User: The target is the anti-sigma-factor antagonist from Thermincola potens.

Target sequence: MCMLQINRAETGETVQISLSGDLDISSVNIFRRCTDDLCSDAREIHFDLSGLEFIDSTGVGALAEMVDLLEGKGYKVKFTNITDDIYEILEIIGLPQWLGEEKFYRQNE

Starting nanobody, numbered sequentially along the chain: QVQLVESGGALVQPGGSLRLSCAASGFTLSGSVVRWYRQAPGKEREWVAGMLFILDRTSYEDSVKGRFTISRDDARNTVYLQMNSLKPEDTAVYYCNVVKLREYWGQGTQVTVSS

Folding the sequences together gives this model.
Amino acid sequence: MCMLQINRAETGETVQISLSGDLDISSVNIFRRCTDDLCSDAREIHFDLSGLEFIDSTGVGALAEMVDLLEGKGYKVKFTNITDDIYEILEIIGLPQWLGEEKFYRQNE
Amino acid sequence: QVQLVESGGALVQPGGSLRLSCAASGFTLSGSVVRWYRQAPGKEREWVAGMLFILDRTSYEDSVKGRFTISRDDARNTVYLQMNSLKPEDTAVYYCNVVKLREYWGQGTQVTVSS
């Protein structure tokens, strides 16, 4: 069982947030706090999911909530480097269709 | 074999209410993304409301928030749009849209709000 770890880095107007491990009911609160204290001139938030090993429906719900929150604050949001296994789960739940497929970028494999 | 059938459109006075239904046959609505769109004469079709079934989430276009409510009846394989406090600008053909592997559209139902 991999604890969720989050790494945040700023480059220009972009904040990159890298997720690794599991995003589920045991870790969603860690994820929900990952944009606390955003005080930069950032205009885009990019969630790099390349290290995400598992996500359940609670985790997918947290992704939806985060997009709503950030877009409500005026940020552009993207999910990048999505593995095939994770993307399948997102697609079965309907998240790309719900939020807009243009926000979801699969790995360049 | 697959159908979406909207119903409930009518002529109603401003301030009135209507409930639209979107009944699916040939597949189940659970596990889908259901959306309501509307199109007024001479205008582009616009999104009104949506439901993400698995997460039980709903969302609404700003001009209808607080007035329109999307709901579901899984036993009847039907989604509803309850429209309250109707205004003349709500006059349009309302369409049900469902995405579950494929995208499906209903035929539309006419809502007219006029005194």
């Amino acid at each position: 069982m991999c604890m969720l770890q989050i790494n945040r880095a700023e480059t220009g107007e972009t904040v990159q947030i890298s997720l690794s491990g599991d995003l589920d009911i045991s870790s969603v609160n860690i994820f929900r706090r990952c944009t606390d204290d955003l005080c930069s001139d950032a205009r885009e938030i990019h969630f790099d999911l390349s290290g995400l090993e598992f996500i359940d429906s609670t985790g997918v719900g947290a992704l939806a909530e985060m997009v709503d929150l950030l877009e409500g604050k005026g940020y552009k949001v993207k999910f990048t480097n999505i593995t095939d296994d994770i993307y399948e789960i997102l697609e079965i739940i309907g998240l790309p269709q719900w939020l807009g497929e243009e926000k979801f970028y699969r790995q360049n494999e | 074999q697959v159908q979406l059938v909207e119903s409930g459109g009518a002529l109603v006075q401003p301030g009135g209410s209507l409930r639209l239904s979107c009944a699916a046959s040939g597949f189940t609505l659970s596990g889908s993304v259901v959306r309501w769109y509307r199109q007024a004469p001479g205008k582009e079709r616009e999104w009104v409301a949506g439901m993400l079934f698995i997460l039980d989430r709903t969302s609404y276009e700003d001009s209808v928030k607080g007035r329109f409510t999307i709901s579901r009846d899984d036993a009847r394989n039907t989604v509803y749009l309850q429209m309250n406090s109707l205004k003349p600008e709500d006059t349009a053909v309302y369409y049900c849209n469902v995405v579950k592997l494929r995208e499906y559209w209903g035929q539309g139902t006419q809502v007219t709000v006029s005194s």

All structures and binding outcomes here are computed, not measured.

What do the nanobody substitutions Leu52→Ile and Ser59→Asn do?

Expert: The candidate ranks far worse than the starting design, which remains the incumbent. Both CDR2 residues originally lie against the target's Trp98, with Leu52 also meeting Gly94. No reliable binding arrangement is predicted afterward, so neither substitution can be singled out.

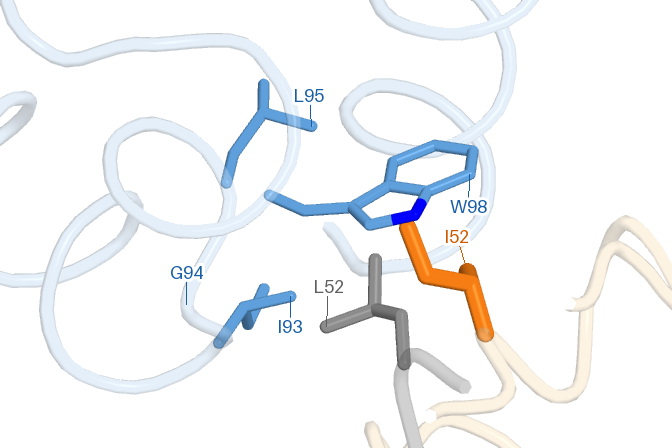
Leu52→Ile beside target Ile93, Gly94, Leu95 and Trp98, with the old side chain gray, the new one orange and target residues blue. The close-ups each come from a single predicted structure, whose polar contacts are dashed; some don't hold up in repeat predictions, and the text doesn't count them.

User: What about Gly31→Asn, Leu55→Val and Ser59→Val?

Expert: The predicted effect is strongly negative, with no dependable pose. In the incumbent, Gly31 in CDR1 grazes the target's Ile92, while Leu55 in CDR2 rests on its Ser57, Val60 and Ile93. A shorter valine may not reach that patch, though the other substitutions could also be responsible.

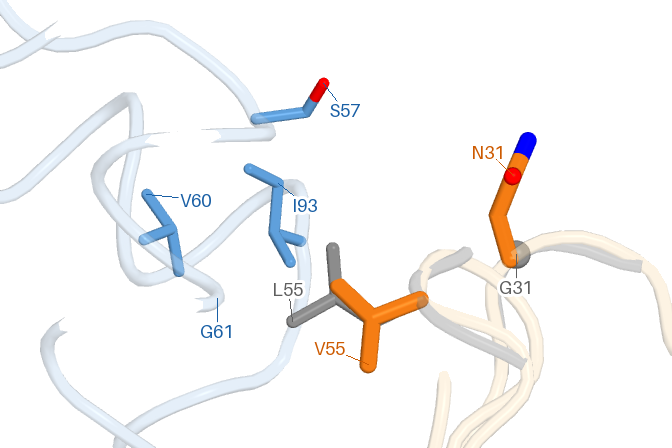
Leu55→Val and Gly31→Asn overlaid on the earlier pose, with target Ser57, Val60 and Ile93.

User: And Val33→Lys with Thr58→Tyr?

Expert: This pair is predicted to be very harmful, leaving the nanobody's placement uncertain. Val33 in CDR1 sits against the target's Gly94 and Trp98, where a long, charged lysine plausibly fits poorly. Thr58 in CDR2 only skims that tryptophan.

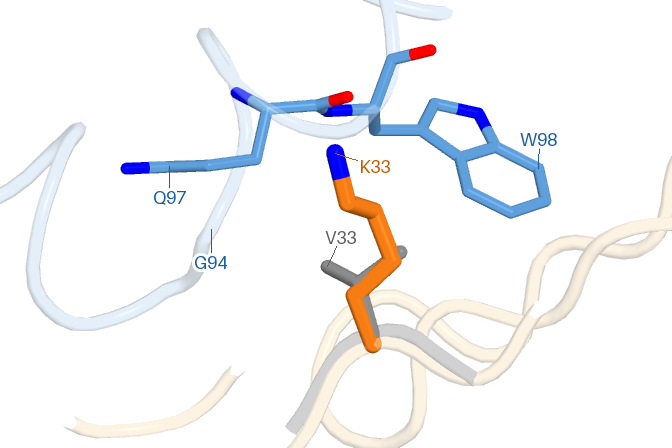
Val33→Lys overlaid on the earlier pose, near target Gly94, Gln97 and Trp98.

User: How do Met51→Val, Leu52→Met and Leu55→Val fare?

Expert: They rank far worse, and no clear pose emerges. Met51 has little contact with the target's Trp98, but both leucines supply hydrophobic packing. All three replacements are nonpolar, which suggests that shape matters as well as greasiness in CDR2.

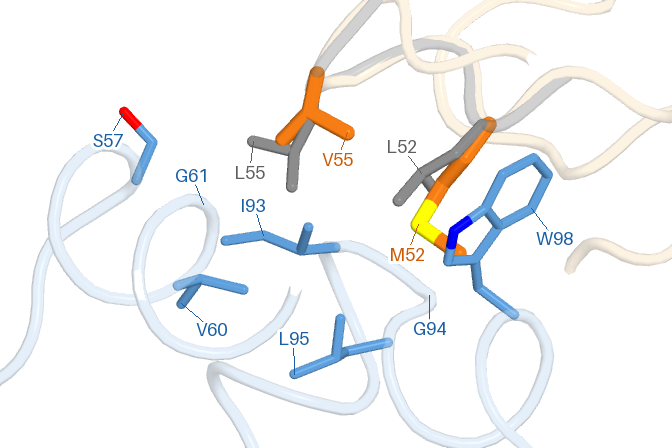
Leu55→Val and Leu52→Met overlaid on the earlier pose, with target Val60, Ile93 and Trp98.

User: What happens with Val33→Thr, Ile54→Glu and Leu55→Tyr?

Expert: The modelled interaction gets much weaker and has no settled geometry. Ile54 and Leu55 both lean on the target's Ile93. All three replacements are more polar, and a charged glutamate beside that isoleucine is a possible liability.

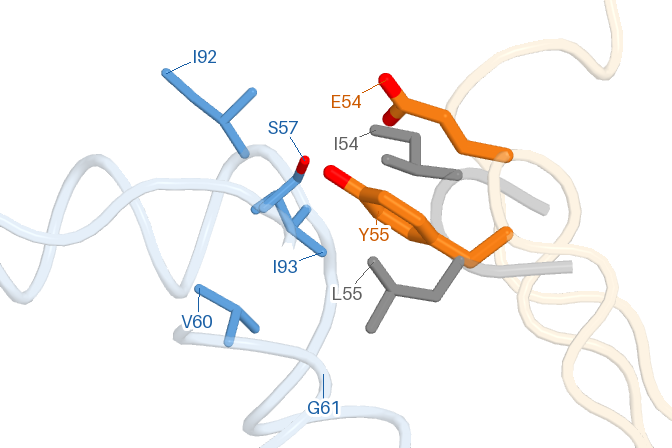
Leu55→Tyr and Ile54→Glu overlaid on the earlier pose, near target Val60, Ile92 and Ile93.

User: How about Gly31→Met, Arg35→Leu and Gly50→Tyr?

Expert: The predicted effect is heavily negative, with no trustworthy placement. Leucine's side chain cannot make the hydrogen bond that Arg35, in CDR1, gives to the backbone of the target's Gln97. Tyrosine may also crowd the spot where Gly50 brushes the target's Trp98.

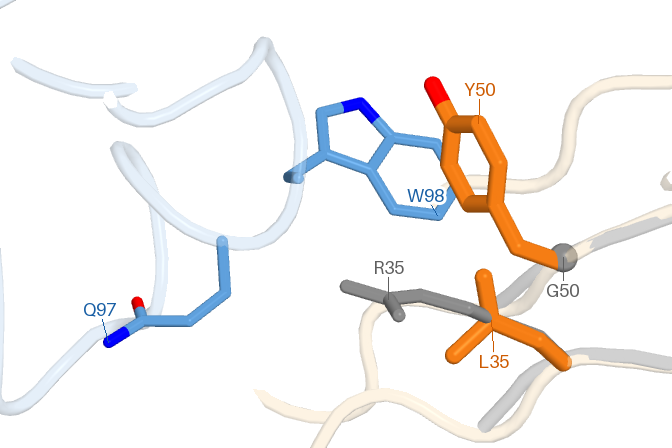
Arg35→Leu and Gly50→Tyr overlaid on the earlier pose, beside target Gln97 and Trp98.

User: What of Gly31→Arg, Leu52→Asp and Ile54→Leu?

Expert: This candidate ranks far below the incumbent and cannot be positioned reliably. Aspartate puts a charge where Leu52 covers the target's Gly94 and Trp98. Burying it could be costly, although its effect is not isolated.

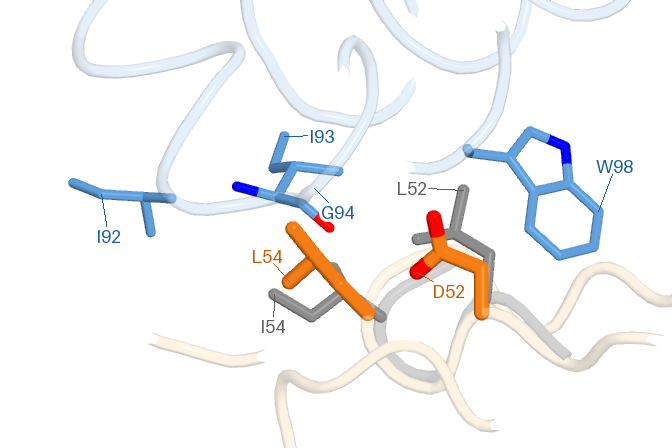
Leu52→Asp and Ile54→Leu overlaid on the earlier pose, with target Ile93, Gly94 and Trp98.

User: And Met51→Tyr, Leu55→Met and Ser59→Asn?

Expert: These are predicted to be very harmful, again without a credible pose. Met51 and Ser59, both beside the target's Trp98, grow larger, while Leu55 loses its branched shape next to the target's Val60 and Ile93. The contacts do not reveal which matters most.

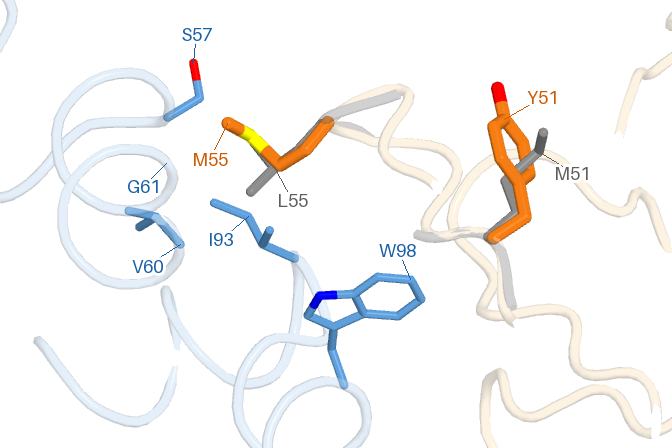
Leu55→Met and Met51→Tyr overlaid on the earlier pose, near target Val60, Ile93 and Trp98.

User: What do Thr58→Trp and Ser59→Phe do?

Expert: The modelled interaction weakens sharply, and the pose becomes uncertain. Two small residues next to the target's Trp98 turn into large aromatics. Rings can stack on tryptophan, but there may be no room here.

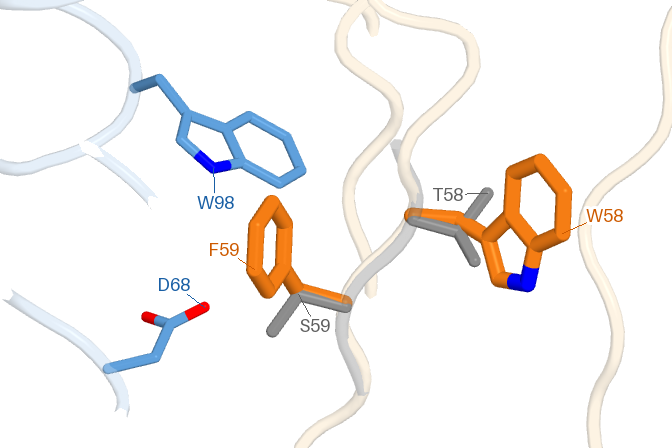
Ser59→Phe and Thr58→Trp overlaid on the earlier pose, beside target Asp68 and Trp98.

User: What about Gly31→Trp, Arg35→Glu and Arg57→Glu?

Expert: The candidate ranks far worse, with no well-defined complex. In the incumbent, Arg57 in CDR2 touches the target's Ala64 and forms a salt bridge with its Asp68, which glutamate would probably repel. Arg35 also loses the group that donates its hydrogen bond.

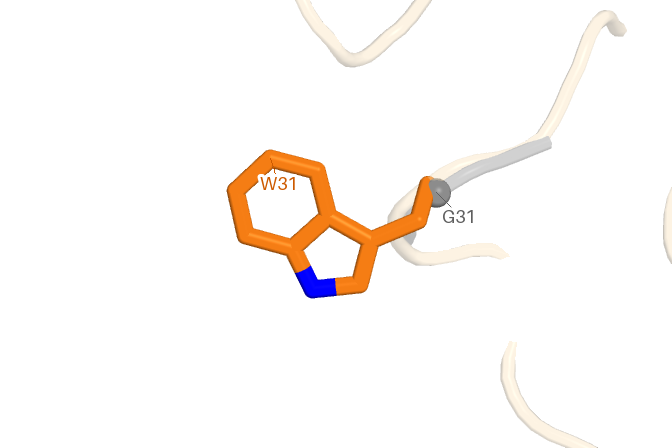
Gly31→Trp overlaid on the earlier pose, with no target residue close enough to draw.

User: How do Gly50→Ala, Thr58→Ala and Ser59→Asp compare?

Expert: Their predicted effect is strongly negative, and no firm pose results. All three positions border the target's Trp98, with Ser59 making the most definite contact. Aspartate may be unwelcome so near that ring and the target's acidic Asp68.

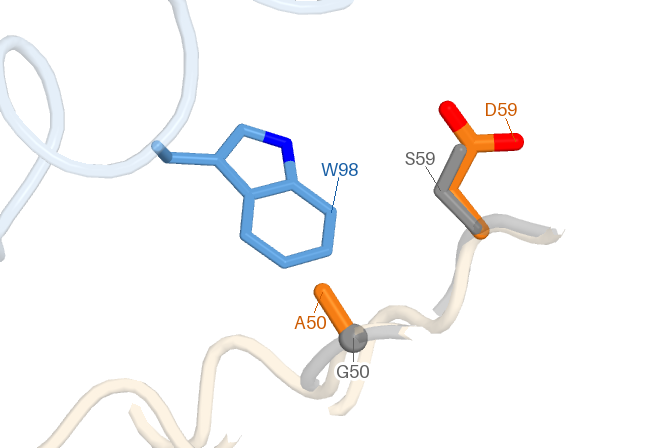
Ser59→Asp and Gly50→Ala overlaid on the earlier pose, next to target Trp98.

User: And Arg35→Tyr with Arg57→Ile?

Expert: They are predicted to be very harmful, leaving the binding arrangement unresolved. These arginines supply the hydrogen bond to the target's Gln97 backbone and the salt bridge to its Asp68. Giving up both together may be too much.

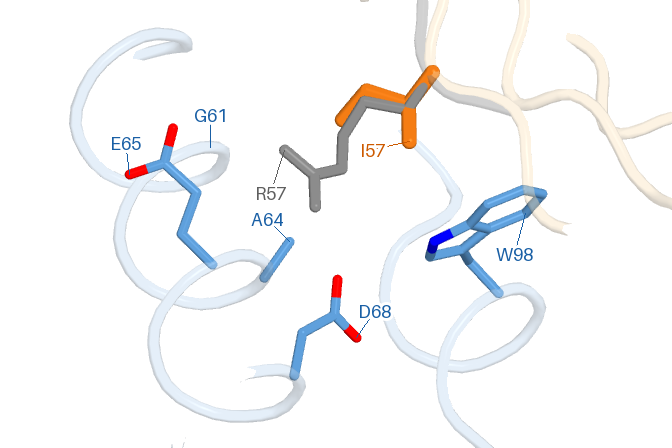
Arg57→Ile overlaid on the earlier pose, near target Ala64, Glu65, Asp68 and Trp98.

User: What happens with Val33→Ile, Leu52→Phe and Arg57→Met?

Expert: The modelled interaction gets much weaker, with no convincing pose. Positions 33 and 52 both gain bulk against the target's Gly94 and Trp98, which could cause crowding. Methionine also cannot keep Arg57's salt bridge.

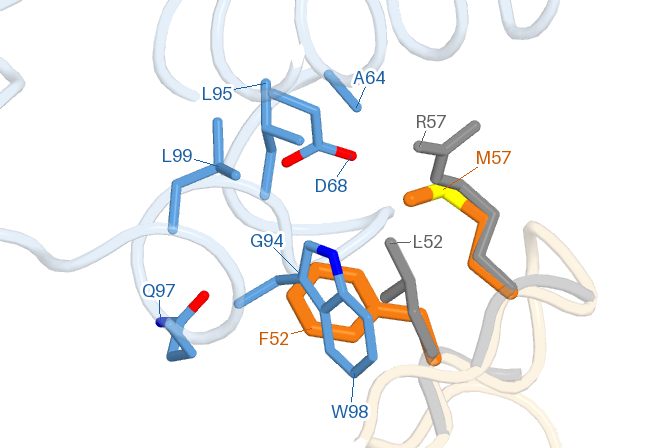
Leu52→Phe and Arg57→Met overlaid on the earlier pose, with target Asp68, Gly94 and Trp98.

User: How about Leu52→Met, Phe53→Leu and Arg57→Met?

Expert: The combination is predicted to be harmless, ranking about level with the incumbent, which stays. Met52 keeps contact with the target's Trp98 and trades Gly94 for Leu95. Met57 still meets the target's Ala64 but loses the salt bridge, so that bridge appears dispensable here. Position 53 has no consistent target contact before or after.

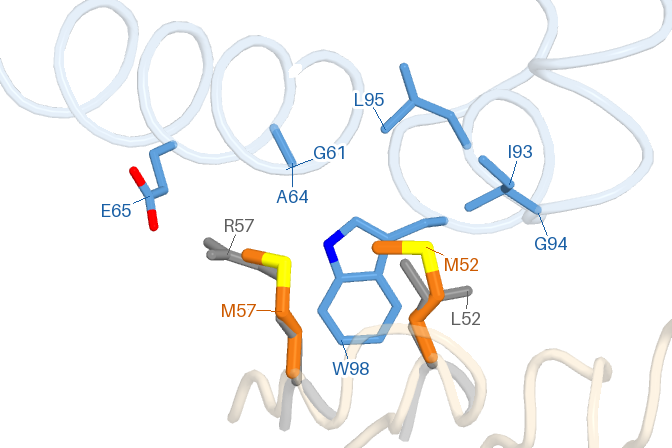
Leu52→Met and Arg57→Met, with target Ala64, Gly94, Leu95 and Trp98.

User: What do Arg57→Tyr and Thr58→Ile do?

Expert: This candidate ranks better and becomes the incumbent. Where arginine met the target's Ala64 and Asp68, Tyr57 lies along helical Ala64, Glu65 and Asp68, reaches Trp98, and replaces the salt bridge with a hydrogen bond to Asp68. Ile58 loses threonine's faint contact. Elsewhere, Arg35 gains a hydrogen bond to the target's Trp98 backbone, and Val33 leaves its Gly94. A broad ring with a polar tip plausibly suits this partly acidic surface, though the two substitutions are not tested apart.

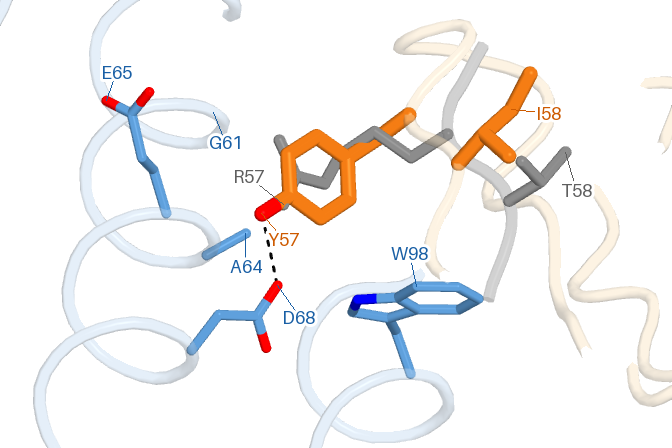
Arg57→Tyr and Thr58→Ile, with target Ala64, Glu65, Asp68 and Trp98.

User: On that design, what about Val33→Gly and Leu52→His?

Expert: The predicted effect is strongly negative, with no reliable pose, and the incumbent stands. Val33 contacts the target's Gln97 and Trp98, while Leu52 covers its Ile93, Gly94 and Trp98. Removing one side chain and making the other polar probably undermines the packing in this arrangement.

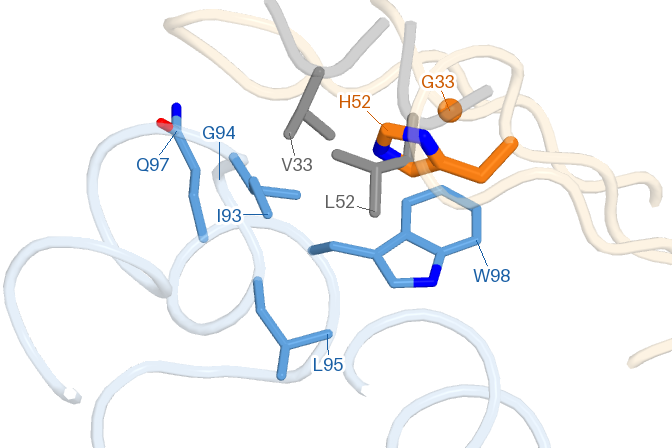
Leu52→His and Val33→Gly, near target Ile93, Gly94, Gln97 and Trp98.

User: And Val33→Gly and Leu52→His together with Ser59→Ala?

Expert: The modelled interaction gets much stronger, and all three are carried forward. The pose shifts: Ala59 meets the target's Leu69, whereas serine lay against Trp98. His52 retains only Trp98, and Gly33 just grazes it.

Arg35 gives up its hydrogen bond to the target's Gln97 backbone, gaining a salt bridge with Asp68 and contact with Trp98. Framework residue Trp47 also reaches the target's Asp68, while Ile54 leaves the target's Ile93 and Leu55 leaves its Ser57.

Only Ser59→Ala separates this candidate from the previous one, so it is decisive alongside Gly33 and His52. A small nonpolar side chain probably lets the nanobody settle against Leu69. Its effect alone is unknown.

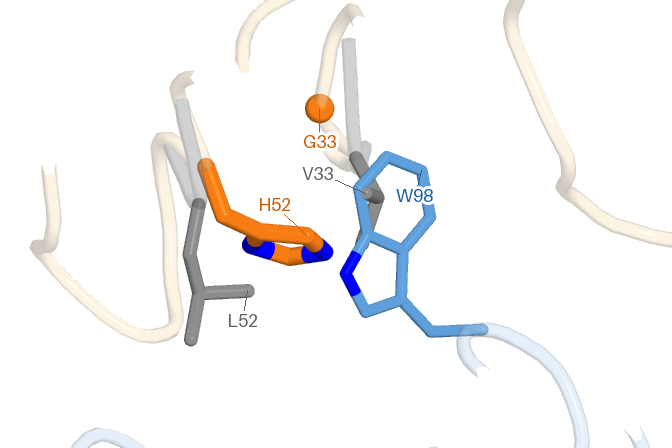
Leu52→His and Val33→Gly beside target Trp98, with the old binder overlaid on the new pose.

User: How do Ile58→Thr, Lys100→Tyr and Arg102→Thr fare?

Expert: They are predicted to be helpful, giving a new incumbent. Position 58 returns to threonine and still only skims the target's Glu65. In CDR3, Tyr100 brushes the target's Gln97, losing the hydrogen bond made by Lys100's backbone, and position 102 has no lasting contact either way. Leu55 also leaves the target's Val60. These contacts do not explain the gain.

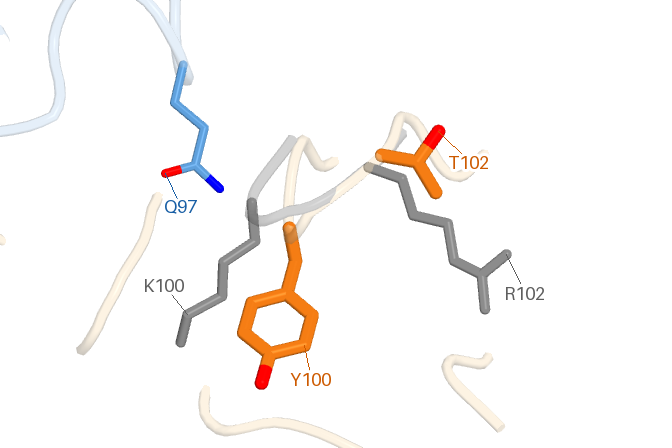
Lys100→Tyr and Arg102→Thr, with target Gln97.

User: What about Gly33→Pro and Val99→Ala?

Expert: The candidate ranks far worse and lacks a dependable pose, so the incumbent stays. Val99 in CDR3 rests against the target's Trp98, and alanine would cover less of the ring. Proline may also distort CDR1 where Gly33 passes that tryptophan.

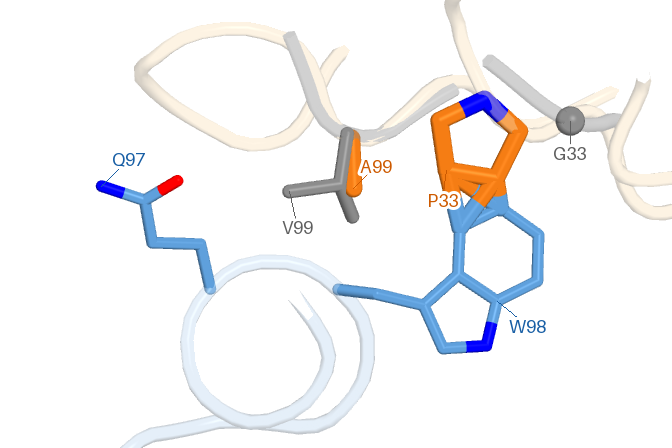
Val99→Ala and Gly33→Pro, near target Gln97 and Trp98.

User: Which design is best overall?

Expert: The best carries Val33→Gly, Leu52→His, Arg57→Tyr, Ser59→Ala, Lys100→Tyr and Arg102→Thr. It ranks far better than the start, and its interface is predicted with confidence.

Final sequence: QVQLVESGGALVQPGGSLRLSCAASGFTLSGSGVRWYRQAPGKEREWVAGMHFILDYTAYEDSVKGRFTISRDDARNTVYLQMNSLKPEDTAVYYCNVVYLTEYWGQGTQVTVSS

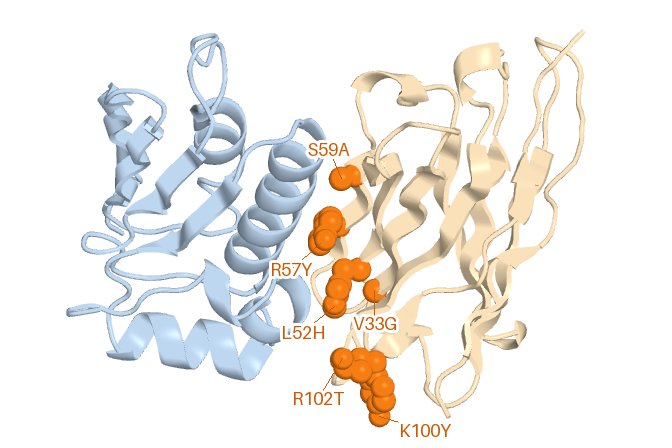
The whole final complex, with the target pale blue, the binder pale orange and side chains that differ from the start as orange spheres.

User: What does this target want from a binder?

Expert: The predictions favor surrounding the target's Trp98 while engaging its helix from Ala64 to Gly72. Around the tryptophan, the nanobody offers nonpolar Leu55 and Val99, the ring of His52 and the long side chain of Arg35, with glycine at 33 perhaps leaving room.

Along the helix, they favor a positive charge at 35 to pair with the target's Asp68. They also favor an aromatic hydrogen-bonding residue at 57, where tyrosine covers the target's Ala64, Glu65 and Asp68 and bonds to Asp68 and Trp98. Framework Trp47 spreads over the target's Asp68, Leu69 and Gly72, and position 59 suits a small nonpolar residue against Leu69.

The predictions disfavor candidates that replace Arg35 or Leu55, put anything larger than serine at 59, introduce acidic residues into CDR2, or pair Pro33 with Ala99. These warnings are tentative, because each comes from combined substitutions and most from the earlier pose. Context matters too: Gly33 and His52 are favored with Ala59 but not with Ser59.